Designing a nanobody against a GNAT family acetyltransferase

The starting design is a nanobody that sits with all three CDR loops against its target, a GNAT family acetyltransferase from Rhodocyclales.

Target sequence: MSDLRLLLASTDAEHCFAQELTKQNMEQLSKRHWGEWRSDVLSAHYPAWINFLISEGSEPIGYVGVEQKGEALSLHNLQIQDKYRNHGIGEWALREIAHQFPSCKSIEGSVFKDNRAVSFFKRQGFDVIGEDEHCLTIQKRT

Starting nanobody: QVQLQESGGGLVQAGGSLRLSCAASGSGVGNASMGWYRQAPGKQREFVAISGYTKTNYAGSVKGRFTISRDNAKNTVYLQMNSLEPEDTAVYYCNVEKNYMDYWGQGTQVTVSA

Numbering runs sequentially along each chain, without an antibody scheme. CDR1 lies by the target's Lys69 and Ser74, while CDR2 meets the helix carrying His45 and the strand carrying Glu67. CDR3 reaches from the target's Val41 to Asp132, placing the binder's Tyr100 among target Thr22, Met26 and Trp37. Every structure and effect on binding here is a computed estimate, plausible but unmeasured.

Each mutant is built from and compared with the parent sequence, the best design so far. Substitutions are always in the binder.

1. Problem: What does Asn31 to Asp do in CDR1? Solution: It is predicted to weaken binding. Asn31 hydrogen-bonds to target Ser74 and rests against Glu108, whereas the mutant cannot be placed reliably. A negative charge beside that glutamate is a likely cause.

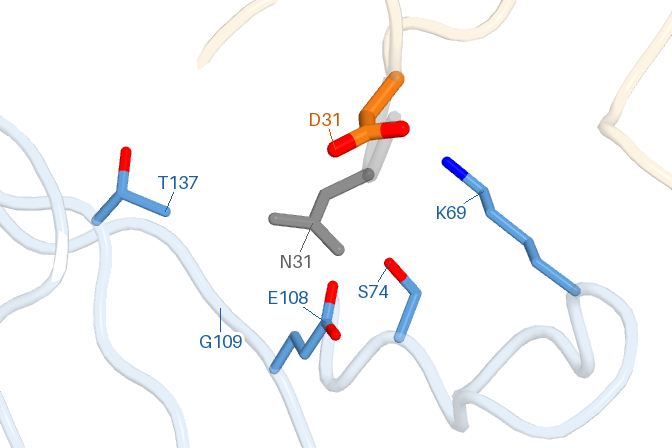
Asn31 to Asp near target Lys69, Ser74 and Glu108, with the old side chain gray, the new one orange and target residues blue. Each close-up shows one of several predicted models, with close polar atoms joined by dashes; the text follows the consensus of the predictions, so the two can differ.

2. Problem: How do Ser33 to Gln in CDR1 and Tyr103 to Gln in CDR3 fare? Solution: Predicted binding is essentially unchanged, so the parent sequence stays. Gln33 hydrogen-bonds to target His45 as well as Trp49, and position 103 gives up only marginal contact. Hydrogen bonds lost at binder Ser27 and Ala32 may offset the gain.

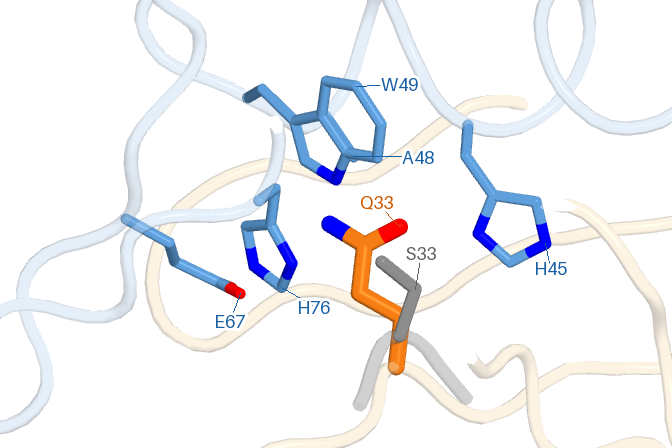
Ser33 to Gln near target His45 and Trp49.

3. Problem: What if CDR3 takes Lys98 to Tyr, Met101 to Phe and Asp102 to Val? Solution: Together they are predicted to weaken binding greatly. No dependable pose emerges. Removing the salt bridge from Lys98 to target Asp132 may contribute, but the substitutions cannot be judged separately.

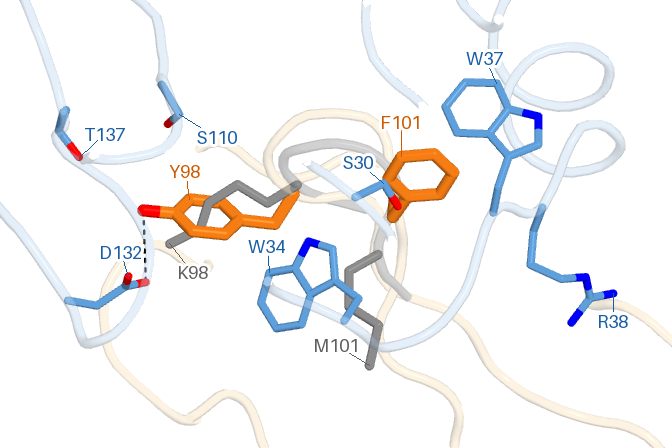
Lys98 to Tyr and Met101 to Phe near target Trp34, Ser110 and Asp132.

4. Problem: What follows from Asn99 to His in CDR3? Solution: It is predicted to strengthen binding, and His99 joins the parent sequence. Histidine keeps the backbone hydrogen bond to target Trp34, loses the one to Ser110, and adds Val111 to its contacts with Ser110, Phe112 and Cys135. The ring probably covers this patch better than the amide.

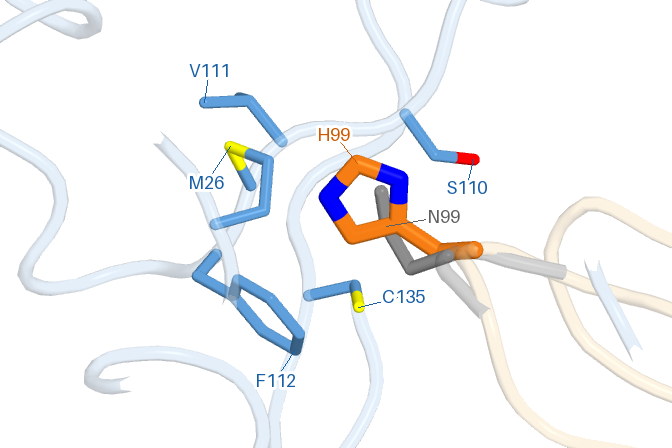
Asn99 to His near target Ser110, Val111, Phe112 and Cys135.

5. Problem: What comes of Thr54 to Ser in CDR2 with His99 to Ile and Tyr100 to Trp? Solution: Predicted binding weakens sharply, and the pose becomes uncertain. Thr54 only grazes the target, so suspicion falls on losing the histidine ring or crowding tryptophan against target Thr22 and Met26.

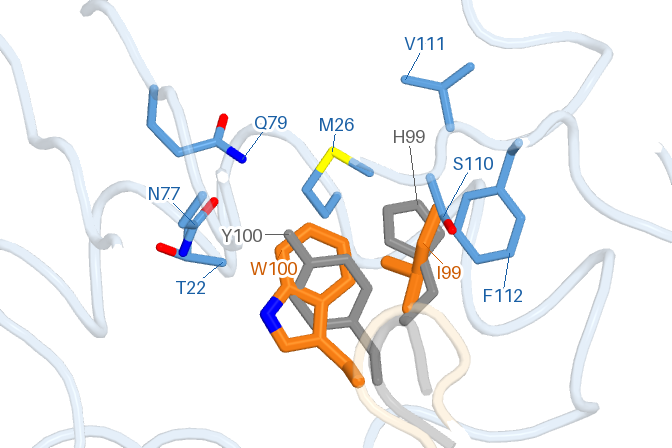
Tyr100 to Trp and His99 to Ile near target Thr22, Met26 and Phe112.

6. Problem: How does CDR3 respond to Glu97 to Val and Lys98 to Leu? Solution: The pair is predicted to weaken binding severely. In the parent sequence Glu97 touches target His45 and Lys98 pairs with target Asp132. The mutant finds no convincing placement, perhaps because leucine cannot supply that salt bridge.

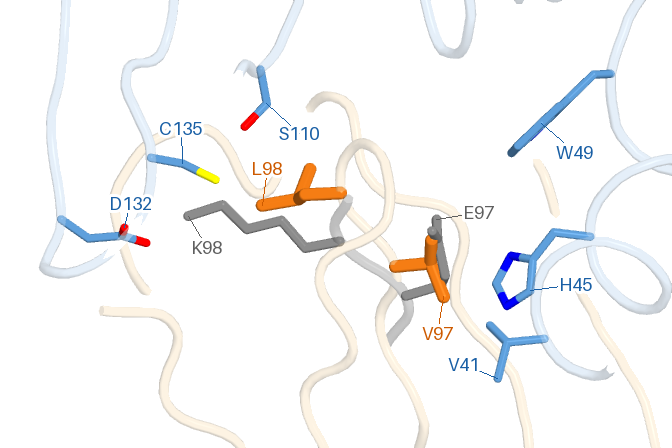
Glu97 to Val and Lys98 to Leu near target His45 and Asp132.

7. Problem: What about Lys55 to Arg in CDR2 with Tyr100 to Phe and Asp102 to Phe? Solution: This mutant is predicted to strengthen binding greatly and becomes the parent sequence. Arg55 keeps the lysine's contacts and reaches the target's Ile50. Phe100 gives up hydrogen bonds to target Asn77 and Gln79 but gains contact with Leu42 and a backbone hydrogen bond to target Ser30. Where Asp102 meets only target Val41, Phe102 also lies against Arg38 and Leu42, its backbone bonding to Trp34. Burying more nonpolar surface probably helps, though no single substitution can claim the gain.

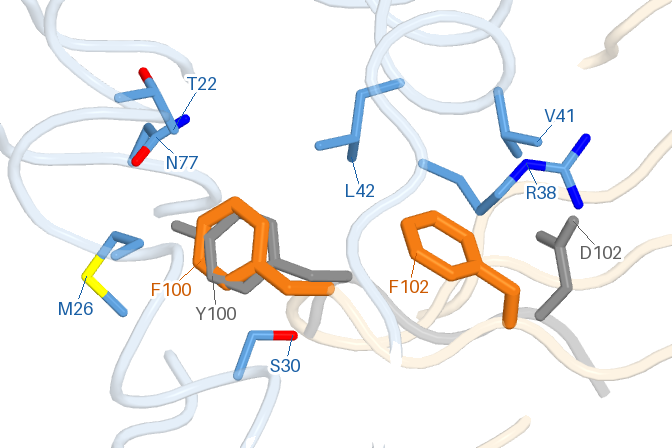
Tyr100 to Phe and Asp102 to Phe near target Met26, Arg38, Val41 and Leu42.

8. Problem: What do Gly30 to Ser in CDR1 and Tyr53 to Phe in CDR2 bring? Solution: Predicted binding strengthens, and both are carried forward. Phe53 stays against target Glu67 and Lys69, and binder Asn31 gains a hydrogen bond to target Glu108. Yet both substituted positions lose hydrogen bonds to Lys69 in this model, so the contacts do not readily explain the result.

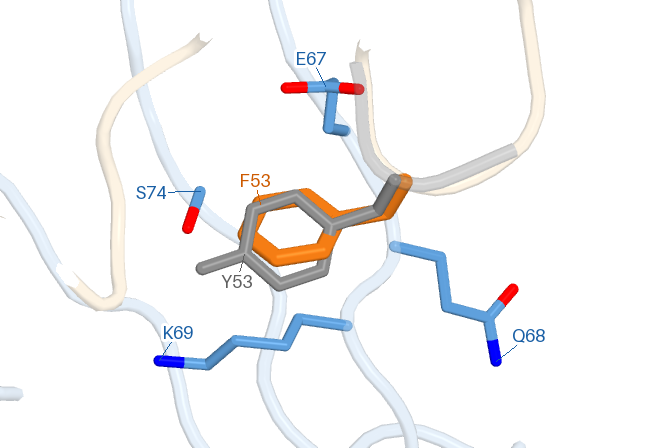
Tyr53 to Phe near target Glu67 and Lys69.

9. Problem: How does Met101 to Arg fare in CDR3? Solution: It is predicted to strengthen binding and enters the parent sequence. Methionine touches target Trp34, Phe112, His134 and Cys135, while arginine keeps only Trp34. However, binder His99 recovers its backbone hydrogen bond to Trp34, lost in mutant 7, which suggests a better seated loop.

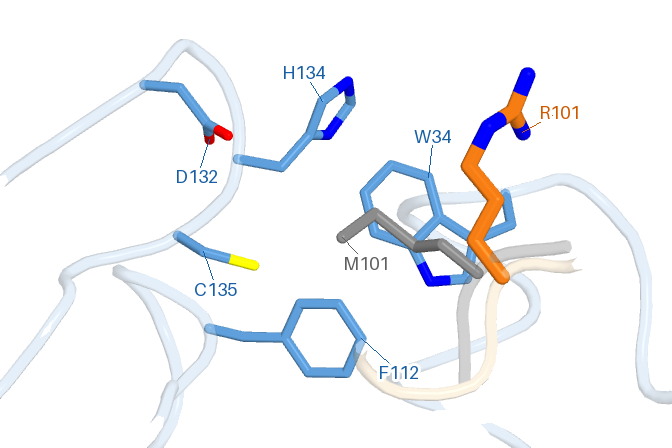
Met101 to Arg near target Trp34, Phe112 and His134.

10. Problem: What happens with Ser27 to Asn in CDR1 plus Val96 to Leu and Phe102 to Ser in CDR3? Solution: Much weaker binding is predicted. Positions 27 and 96 hardly engage the target before or after. Ser102 merely brushes target Val41, so losing the ring's cover over Arg38, Val41 and Leu42 is the likeliest cause.

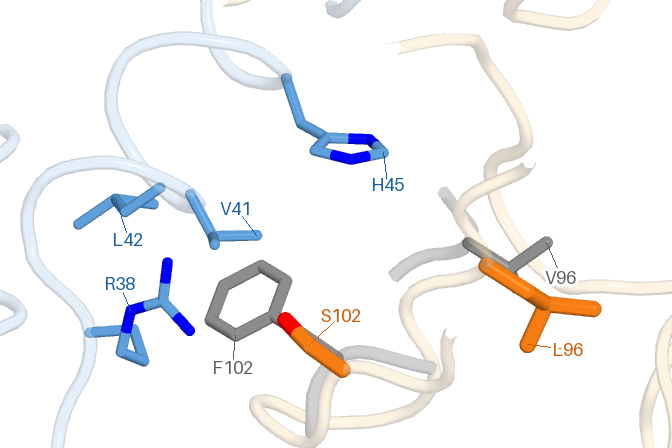
Phe102 to Ser and Val96 to Leu near target Arg38, Val41, Leu42 and His45.

11. Problem: What is the effect of Phe100 to Tyr with Phe102 to Ile? Solution: They are predicted to weaken binding substantially. Tyr100 regains hydrogen bonds to target Asn77 and Gln79, but Ile102 holds only Val41, and neither residue reaches Leu42. The polar bonds apparently cannot make up for the lost packing.

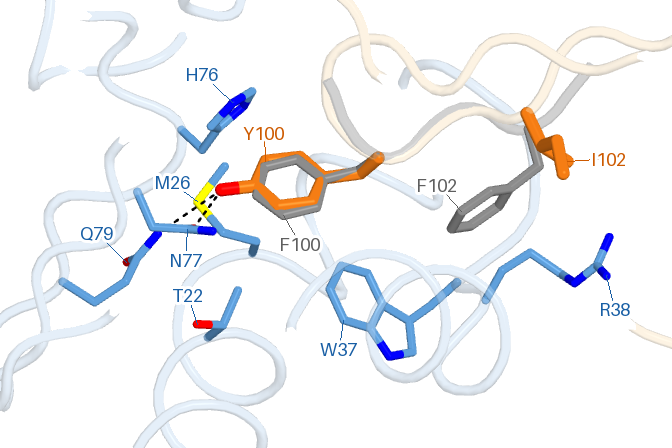
Phe100 to Tyr and Phe102 to Ile near target Trp37, Arg38, Asn77 and Gln79.

12. Problem: Where do Lys98 to Thr and His99 to Thr lead? Solution: Predicted binding falls steeply, with no trustworthy pose. Short, neutral threonines probably replace neither the salt bridge to target Asp132 nor the ring's contact with Ser110, Phe112 and Cys135.

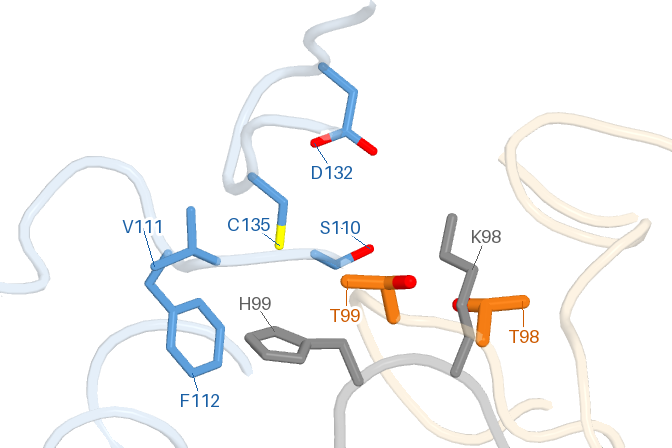
His99 to Thr and Lys98 to Thr, laid onto the parent sequence's pose, near target Ser110, Phe112 and Asp132.

13. Problem: What if Ser33 to Thr accompanies Ser51 to Ile and Arg55 to Phe in CDR2? Solution: The set is predicted to weaken binding greatly. Thr33 touches target His45 without serine's hydrogen bond, and Ile51 finds no lasting partner. Phe55 lies on target Pro47 and Ala48, losing the target's Ile50 and the bond to the Trp49 backbone. The missing hydrogen bonds may share the blame.

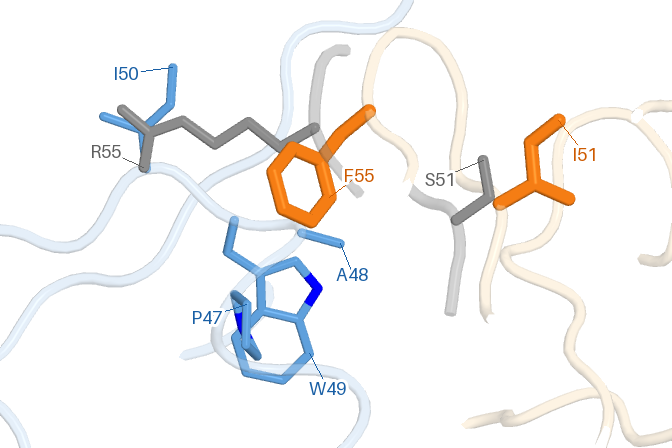
Arg55 to Phe and Ser51 to Ile near target Pro47, Ala48, Trp49 and Ile50.

14. Problem: How do Asn31 to Arg, Ser33 to Pro and Phe102 to Tyr combine? Solution: Binding is predicted to be far weaker. Arg31 gains a salt bridge to target Glu108, but Pro33 loses the hydrogen bond to His45. Tyr102 bonds to that histidine and leaves target Arg38 and Leu42, so its hydroxyl may draw the ring out of position.

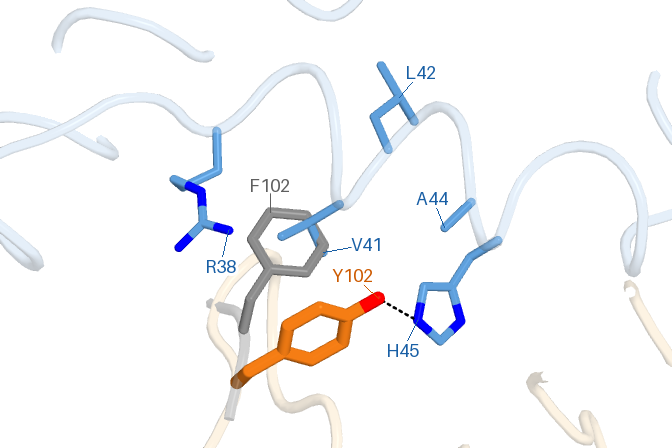
Phe102 to Tyr near target Arg38, Val41, Leu42 and His45.

15. Problem: What does Phe102 to Arg do alone? Solution: It is predicted to weaken binding sharply. Arginine keeps target Val41 and forms a salt bridge with Asp40, but loses Leu42 and sits near the positive Arg38. This site seems to prefer a nonpolar ring to a charge.

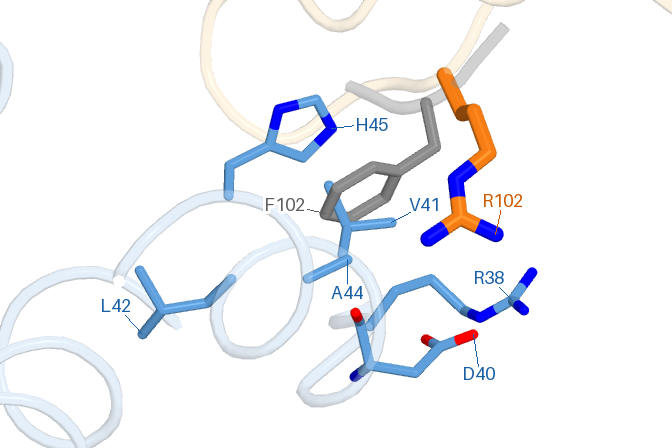
Phe102 to Arg near target Arg38, Asp40, Val41 and Leu42.

16. Problem: What results from Phe100 to Ser? Solution: A large loss of binding is predicted. Phenylalanine nestles among target Thr22, Met26, Trp37 and Leu42, whereas serine hydrogen-bonds to His76 and the nanobody shifts. The ring appears to anchor the pose.

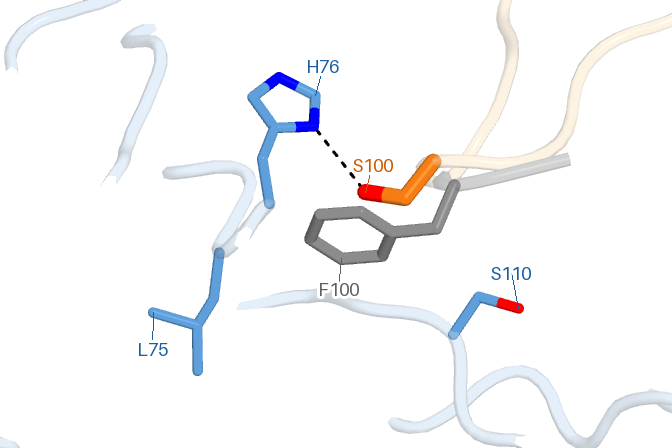
Phe100 to Ser, with the old binder laid onto the new pose, near target Leu75, His76 and Ser110.

17. Problem: How does Ile50 to Lys play out in the binder's CDR2? Solution: It is predicted to weaken binding severely. Isoleucine rests on target Ala44 and His45, and the mutant has no reliable placement. Burying a charge against this helix is probably costly.

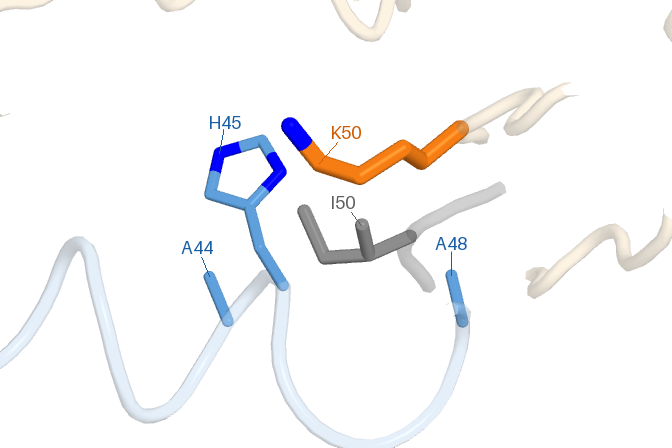
Binder Ile50 to Lys near target Ala44, His45 and Ala48.

18. Problem: What changes with Arg101 to Leu? Solution: Predicted binding weakens. Leucine touches target Phe112 and His134 as well as Trp34, much as methionine does, and binder His99 again lacks its backbone hydrogen bond to Trp34. That bond may matter more than the extra nonpolar contact.

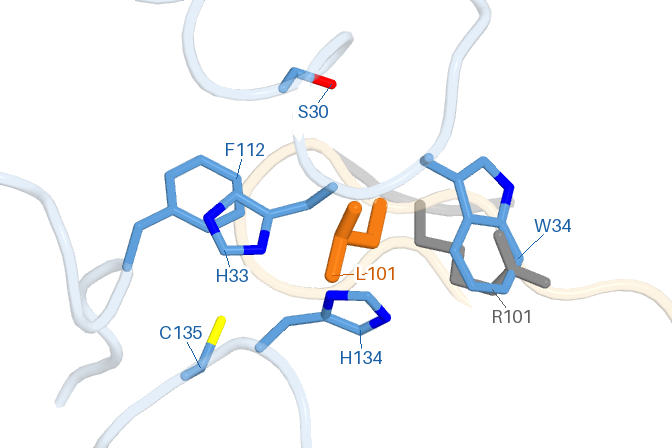
Arg101 to Leu near target Trp34, Phe112 and His134.

The best design overall is mutant 9, predicted to bind far more strongly than the start, with a confidently modelled interface. It carries Gly30 to Ser, Tyr53 to Phe, Lys55 to Arg, Asn99 to His, Tyr100 to Phe, Met101 to Arg and Asp102 to Phe.

Final nanobody: QVQLQESGGGLVQAGGSLRLSCAASGSGVSNASMGWYRQAPGKQREFVAISGFTRTNYAGSVKGRFTISRDNAKNTVYLQMNSLEPEDTAVYYCNVEKHFRFYWGQGTQVTVSA

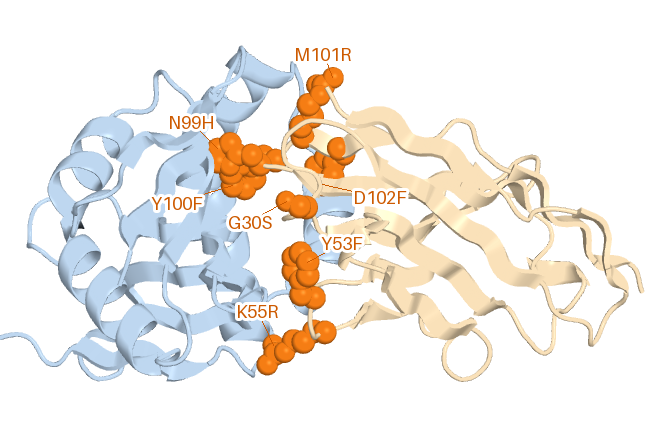
The final complex, with the target pale blue, the binder pale orange and side chains that differ from the start as orange spheres.

Against this target, the predictions favor a CDR3 anchored by phenylalanines: one at 100 among target Thr22, Met26, Trp37 and Leu42, and one at 102 over Arg38, Val41 and Leu42. Around them they favor lysine at 98 for target Asp132, histidine at 99 against target Phe112, and arginine over methionine or leucine at 101. Outside CDR3, the favored design keeps a nonpolar residue at 50, an aromatic ring at 53, and hydrogen-bonding side chains at 33 and 55 for target His45 and the Trp49 backbone.

The predictions disfavor aspartate at binder position 31, lysine at 50, serine at 100 and arginine at 102. Replacing Lys98 also looks risky, though it is only tried alongside other substitutions. Above all, they discourage trading the aromatic packing at 100 and 102 for a new hydrogen bond or salt bridge.